Interviewer: The target is a bacterial DUF1905 domain-containing protein, with this sequence: MIDLNYEFEAELWPYYFQTAVEGPAPATPWVFLTMPAEASDEIRFFKKTRTGFGSVKLTITIGATTWKTSGFPSKEHNAFIIPVKKDVRKAEGITLGDRVAVQVHVALDPF

The starting binder is a nanobody: DVQLQASGGGSVQAGGSLRLSCVASQNILDFLMMGWYRQVPGSQRERVALINLDDGRYAGSVEGRFTISRDNAKNSIYLQMNNLKPEDSAVYYCRAESADTYWGQGTQVTVSS

A model of the two together, with the target as the first chain:
Amino acid sequence: MIDLNYEFEAELWPYYFQTAVEGPAPATPWVFLTMPAEASDEIRFFKKTRTGFGSVKLTITIGATTWKTSGFPSKEHNAFIIPVKKDVRKAEGITLGDRVAVQVHVALDPF
Amino acid sequence: DVQLQASGGGSVQAGGSLRLSCVASQNILDFLMMGWYRQVPGSQRERVALINLDDGRYAGSVEGRFTISRDNAKNSIYLQMNNLKPEDSAVYYCRAESADTYWGQGTQVTVSS
């Protein structure tokens, strides 16, 4: 078991779908933050070839709230992006555009 | 490769209901999001409903009538379409998003007035 721990600040940003081609955007976009590129590279290095497109299960803490979710690879950001669900945003009083301190724990099978 | 198999289309009278299914060849928890799109001949493919790990989003024209859902054990998402209207007639496509975008084959929905 390989345990990776990261601390960083990240901005909450709105995930938009291809609105100009696919019609109007939803009224309430999903909210994401982006892992630093260096952390993303390290995770990809320790992660072997996998089915499931390189997503990674992680435990994330913002403020007093800790929850489990996934980091998803993003070619655009050259990094993993992480959804920040509504319940967490309510509990922490955070919204789009806020910069937040983030702690991430990733437990990887070494093989 | 990711395979998405869409089904459940058919013909129905206005006011009726249909349920679309999309089964993925892999664990759907690995997708950033999945969803349903539709296309009529001569038009661009348009977004109908999307679902991520937590919740769904809908096009305004279907909100309140359509419900997207997922069954992780069956690697499937569904679109429950209630109170169907003739303008809902289209080929419906399943989409899954990760680092790449994947599309299923379409399933035809036809709503008669």

Where do they meet?

Designer: On target strands bearing Tyr15, Trp30, Phe32 and Phe72, flanked by loops carrying Phe17, Phe53, Ser55 and Lys75. All three binder CDRs take part. Numbering is sequential along each chain, not an antibody scheme. Every structure and binding outcome here is computed rather than measured.

Interviewer: Substitutions go into the running best, initially the starting binder. What is expected from aspartate in place of Met33 in CDR1, with leucine in place of Glu97 in CDR3?

Designer: Binding is likely much impaired, and the mutant has no reliable pose. Met33 lies against target Phe17 and Trp30, while Glu97 only grazes target Tyr15. A charge may sit poorly among those rings, though either substitution could be responsible.

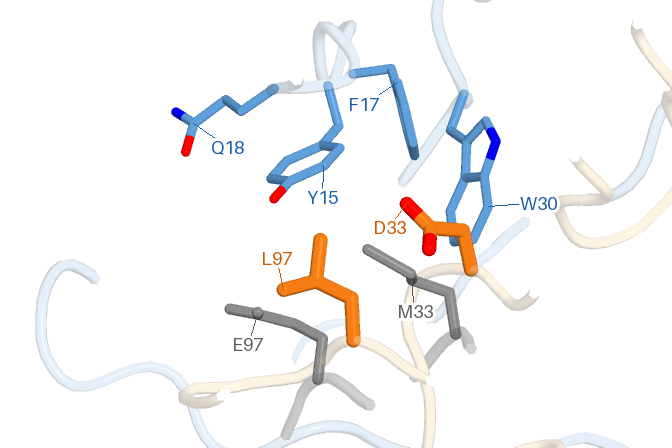
Aspartate at 33 and leucine at 97 near target Tyr15, Phe17 and Trp30, with old side chains gray, new ones orange and target residues blue. The close-ups each come from a single predicted structure, whose polar contacts are dashed; a bond that most other predictions lack is treated as absent in the text.

Interviewer: How does binding shift with phenylalanine in place of Asn52 in CDR2, again with leucine at 97?

Designer: The prediction shifts downward, again without a trustworthy pose. Asn52 rests against target Trp30, where a ring might crowd it, but the leucine is a suspect in both mutants.

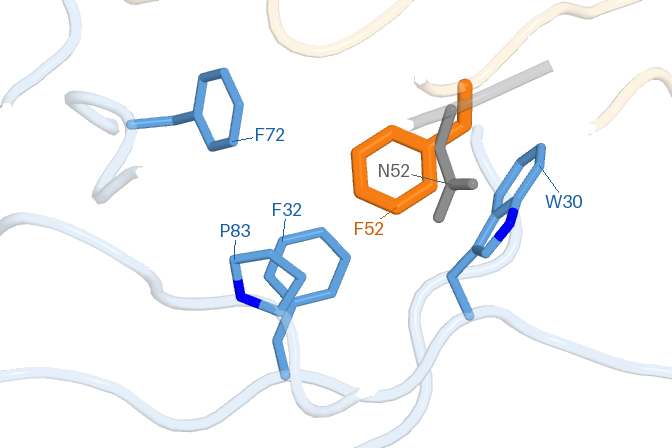
Phenylalanine at 52 near target Trp30, Phe32 and Phe72.

Interviewer: Consider leucine in place of Asp30 in CDR1 and methionine in place of Leu53 in CDR2. Do they raise, lower or preserve binding?

Designer: They lower predicted binding. Leu30 touches target Phe53 and Ser55, but hydrogen-bonds to the serine through its backbone alone. Met53 gives up leucine's packing on target Phe72 and just brushes Thr69, which may outweigh the packing gained elsewhere.

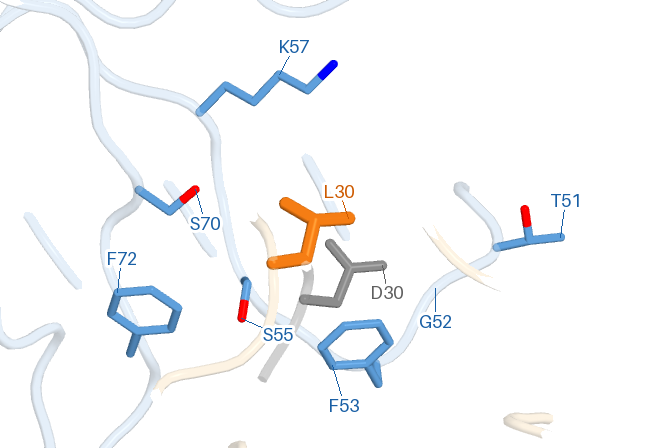
Leucine at 30 near target Phe53, Ser55 and Lys57.

Interviewer: Does complementarity improve with asparagine in place of Asp55 in CDR2 and tyrosine in place of Ser98 in CDR3?

Designer: No, modelled binding worsens sharply. Asp55 hydrogen-bonds to target Trp30, and Ser98 sits against target Phe53. Lost charge or added bulk could matter, but without a dependable pose the cause stays open.

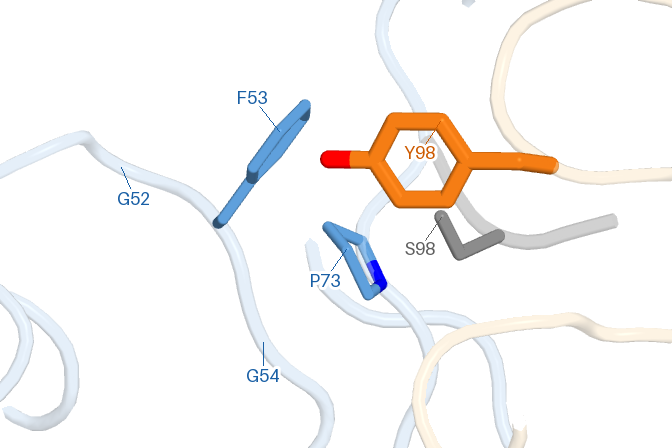
Tyrosine at 98 near target Phe53 and Pro73.

Interviewer: Is methionine in place of Leu32 in CDR1, with aspartate in place of Ala99 in CDR3, beneficial, detrimental or neutral?

Designer: Beneficial, by prediction, so this becomes the running best. Met32 keeps leucine's contacts with target Tyr15, Phe32 and Phe72. Asp99 still packs against target Pro73 and Lys75 and adds a hydrogen bond to the lysine's backbone. That bond may help, as may methionine's flexibility among the rings.

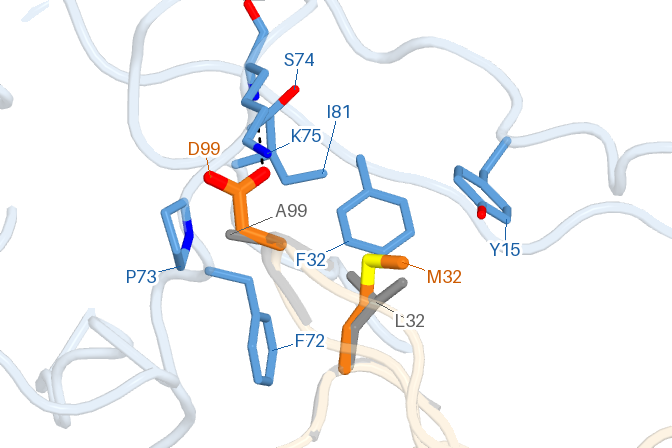
Methionine at 32 and aspartate at 99 near target Tyr15, Phe32, Phe72 and Lys75.

Interviewer: Which way does binding move with tyrosine in place of Arg57 in CDR2 and alanine back in place of Asp99?

Designer: Steeply downward in the prediction, with no credible pose. The mutant removes the aspartate that bonds to target Lys75, and an arginine that lies along target Pro26 and Trp30 while hydrogen-bonding to the Thr28 backbone. Both losses could contribute.

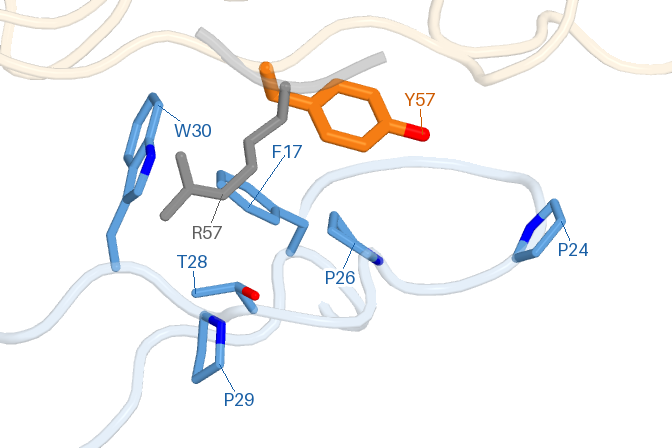
Tyrosine at 57 near target Pro26, Thr28 and Trp30.

Interviewer: What is expected from alanine in place of Leu50 in CDR2 and valine in place of Thr101 in CDR3?

Designer: Binding is likely improved, and both are carried forward. Ala50 keeps the contact with target Phe17 and adds Trp30, which gains hydrogen bonds from binder Asn52 and the Asp55 backbone. A smaller side chain may let CDR2 settle closer. Neither residue at 101 steadily touches the target, though an indirect effect is possible.

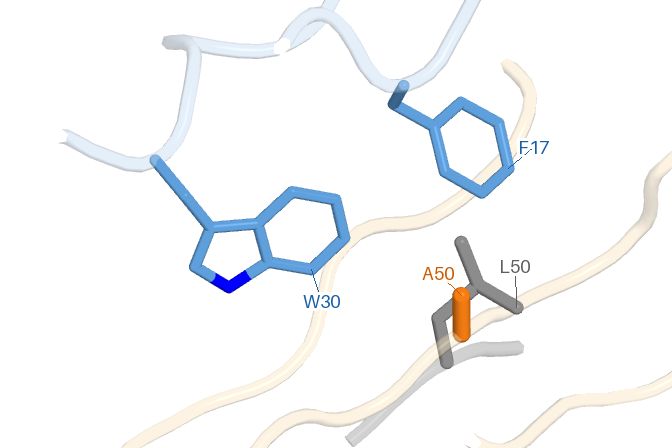
Alanine at 50 near target Phe17 and Trp30.

Interviewer: Does binding shift with tyrosine in place of both Phe31, in CDR1, and Arg57?

Designer: Predicted binding stays about level, so the running best stands. The pose moves, and Tyr31 meets target Gly52, Phe53, Ser55 and Lys57, where phenylalanine only skimmed Phe72. Tyr57 still touches target Phe17 and Trp30 but loses arginine's hydrogen bonds to the Thr28 and Pro29 backbone. Gains and losses may cancel.

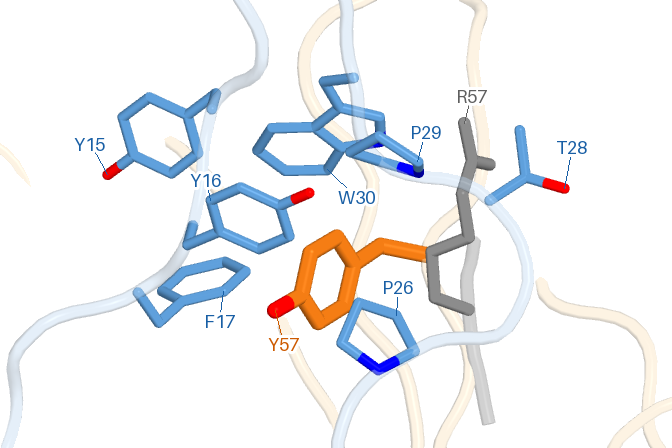
Tyrosine at 57 near target Phe17, Thr28, Pro29 and Trp30.

Interviewer: Consider lysine in place of Glu97 and glycine in place of Asp99. What do they do to binding?

Designer: They lower it, as modelled. Glu97 by now hydrogen-bonds to target Tyr15, which lysine hardly reaches. Glycine gives up most of the packing against target Pro73 and Lys75. Removing both acids near that lysine may also be unfavorable.

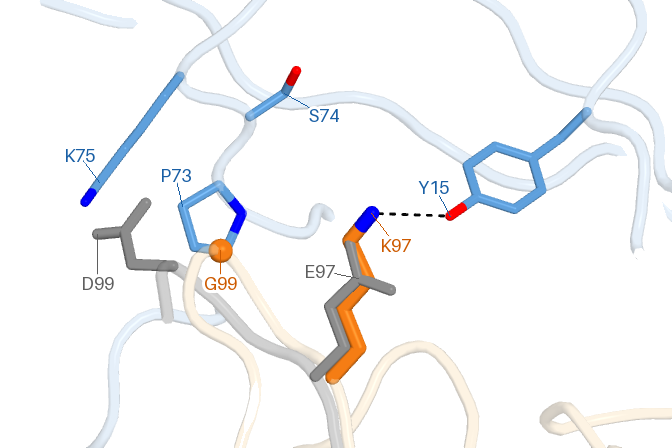
Lysine at 97 and glycine at 99 near target Tyr15, Pro73 and Lys75.

Interviewer: Does the fit improve with leucine in place of Asp30 and glycine in place of Asp99?

Designer: No, computed binding worsens. Leu30 packs against target Phe53, Ser55 and Lys57 but offers no polar side chain, and Gly99 makes only glancing contact. Hydrogen bonds to target Trp30 and Tyr15 also disappear, suggesting the disturbance spreads.

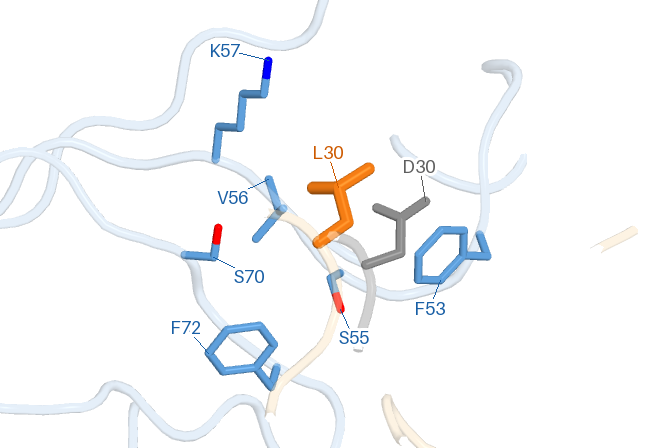
Leucine at 30 near target Phe53, Ser55 and Lys57.

Interviewer: How would you label isoleucine in place of Asn52 with tyrosine in place of Arg57?

Designer: Strongly detrimental, by prediction. Ile52 reaches target Tyr15, Trp30 and Phe32 but loses asparagine's hydrogen bond to Trp30. Tyr57 keeps the bond to the target's Pro29 backbone while losing the Thr28 bond and Phe17 contact. Two bulky replacements around one tryptophan may fit poorly.

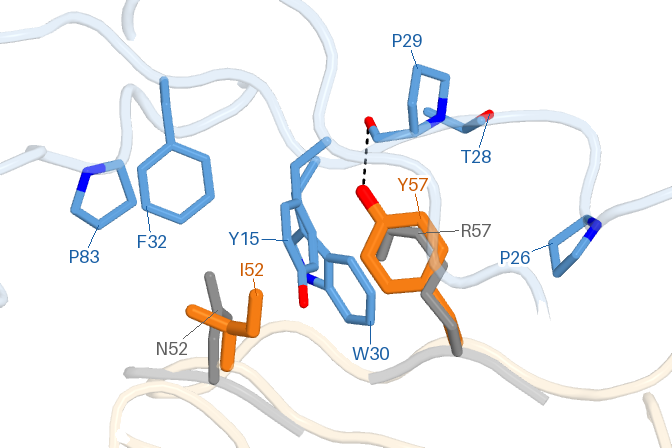
Isoleucine at 52 and tyrosine at 57 near target Tyr15, Pro29, Trp30 and Phe32.

Interviewer: Which direction does binding take with valine in place of Asn52 and glycine in place of Ser98?

Designer: Upward in the prediction, giving a new running best. Valine also forfeits the hydrogen bond, but nestles against target Trp30, Phe72 and Pro83. A compact nonpolar group plausibly suits that greasy patch. Position 98 has little target contact either way, though glycine could help by altering the loop.

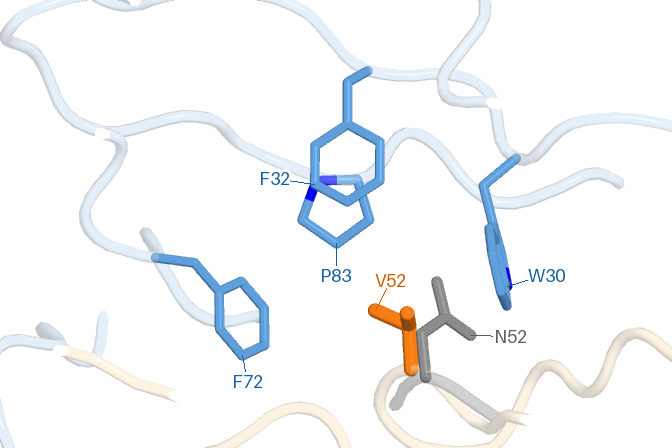
Valine at 52 near target Trp30, Phe72 and Pro83.

Interviewer: What is expected from tyrosine in place of Arg57 and phenylalanine in place of Tyr58, also in CDR2?

Designer: Binding is likely severely impaired. Tyr57 packs against target Phe17, Thr28, Pro29 and Trp30 without arginine's bonds to the target backbone. Position 58 stays peripheral, so those bonds are the more visible loss.

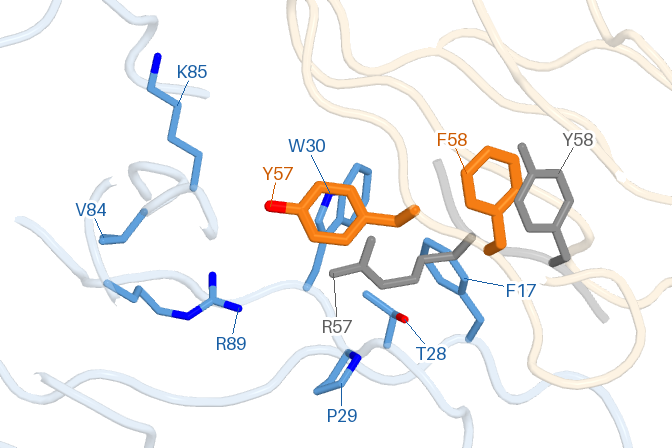
Tyrosine at 57 and phenylalanine at 58 near target Phe17, Thr28, Pro29 and Trp30.

Interviewer: How does binding shift with phenylalanine in place of Gln26 in CDR1 and tryptophan in place of Tyr58?

Designer: The prediction falls a long way. Phe26 loses glutamine's contact with target Phe53. Trp58 finds target Pro26, but the pose moves, and binder Arg47 and Ala50 leave target Phe17. The larger rings may disturb how the binder sits.

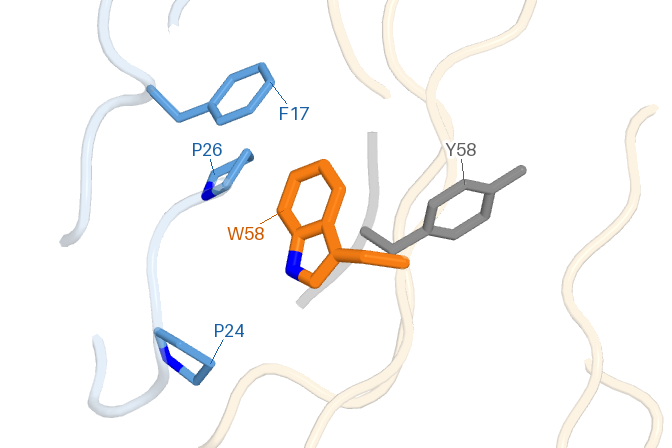
Tryptophan at 58 near target Phe17 and Pro26.

Interviewer: Consider asparagine in place of both Leu53 and Tyr58. Is binding raised, lowered or preserved?

Designer: Greatly lowered, as modelled. Asn53 hydrogen-bonds to target Thr69 but abandons leucine's packing on Phe72, probably a poor exchange. Asn58 has little target contact, like the tyrosine, so contacts don't reveal its share.

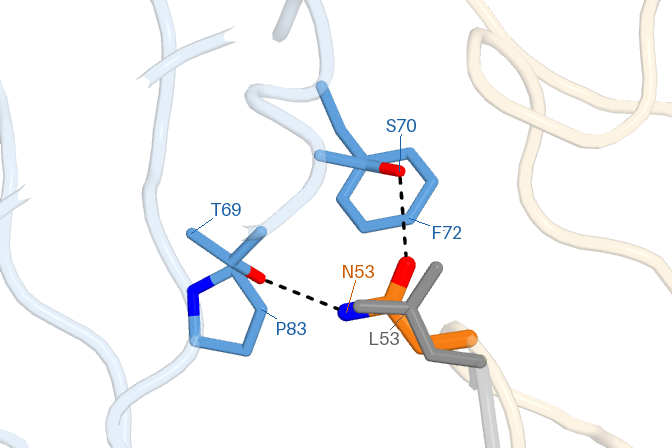
Asparagine at 53 near target Thr69 and Phe72.

Interviewer: Does complementarity improve with leucine in place of Ile28 in CDR1 and proline in place of Arg57?

Designer: No, expected binding is far worse. Leu28 keeps isoleucine's contact with target Phe53. Pro57 bonds to target Trp30 through its backbone but loses arginine's packing and hydrogen bonds. The pose shifts and binder Asp55 leaves that tryptophan, perhaps because proline constrains CDR2.

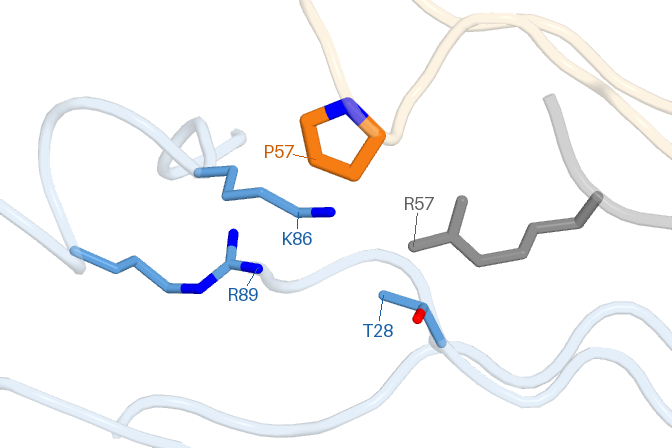
Proline at 57 with target Thr28, Lys86 and Arg89, the old binder laid onto the new pose.

Interviewer: Which label fits aspartate in place of Asn27 in CDR1 with methionine in place of Arg57?

Designer: Highly detrimental, by prediction. Position 27 only grazes target Phe53 either way. Met57 packs against target Tyr15, Tyr16, Phe17 and Trp30, but its side chain cannot donate hydrogen bonds. Extra packing apparently doesn't replace them.

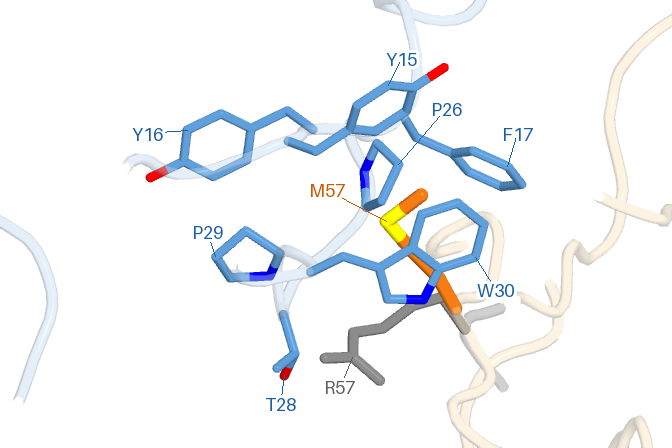
Methionine at 57 near target Tyr15, Tyr16, Phe17 and Trp30.

Interviewer: Where does binding go with tyrosine in place of both Asp30 and Asp99?

Designer: Far downward in the prediction, with a different pose. In the running best, Asp30 forms a salt bridge with target Lys57, and Asp99 rests on target Pro73. Tyr30 scarcely touches target Trp30, while Tyr99 lands on Trp30 and Lys85. Swapping small acids for rings seems to undo the arrangement.

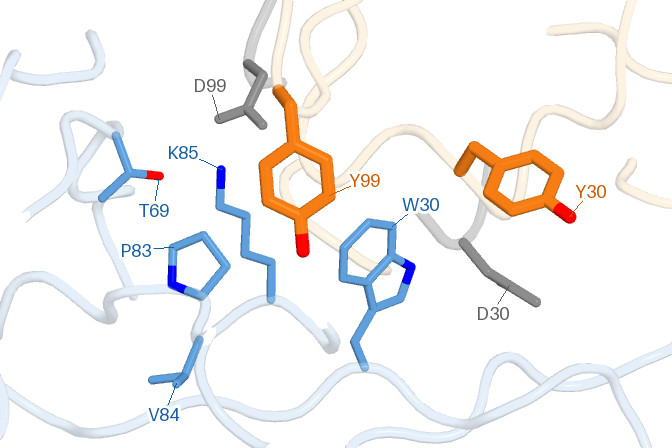
Tyrosines at 30 and 99 with target Trp30 and Lys85, the old binder laid onto the new pose.

Interviewer: Which design is best overall?

Designer: The one carrying Met32, Ala50, Val52, Gly98, Asp99 and Val101. Its predicted binding is far better than the start's, with a confidently modelled interface. Its sequence is: DVQLQASGGGSVQAGGSLRLSCVASQNILDFMMMGWYRQVPGSQRERVAAIVLDDGRYAGSVEGRFTISRDNAKNSIYLQMNNLKPEDSAVYYCRAEGDDVYWGQGTQVTVSS

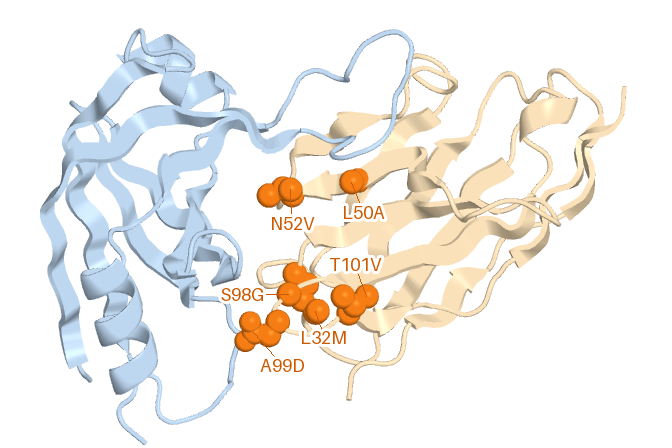
The final complex, target pale blue and binder pale orange, with side chains that differ from the start as orange spheres.

Interviewer: What does this target want from a binder?

Designer: The predictions favor nonpolar packing on its aromatic face: binder Met33 against target Tyr15, Phe32 and Phe72, compact Ala50 and Val52 around target Trp30, and Leu53 against target Phe72. Binder Gln26, Ile28, Phe31 and Met32 gather around target Phe53.

At the edges, they favor binder Arg57 bonding to the target's Thr28 and Pro29 backbone, Asp30 pairing with target Lys57, and Asp99 beside target Pro73. Replacing Arg57 at best breaks even, with tyrosine at both 31 and 57.

They disfavor losing those aspartates, charge at 33, a polar residue at 53, extra bulk at 52 and replacing Tyr58. Because substitutions come in pairs, each preference remains an inference.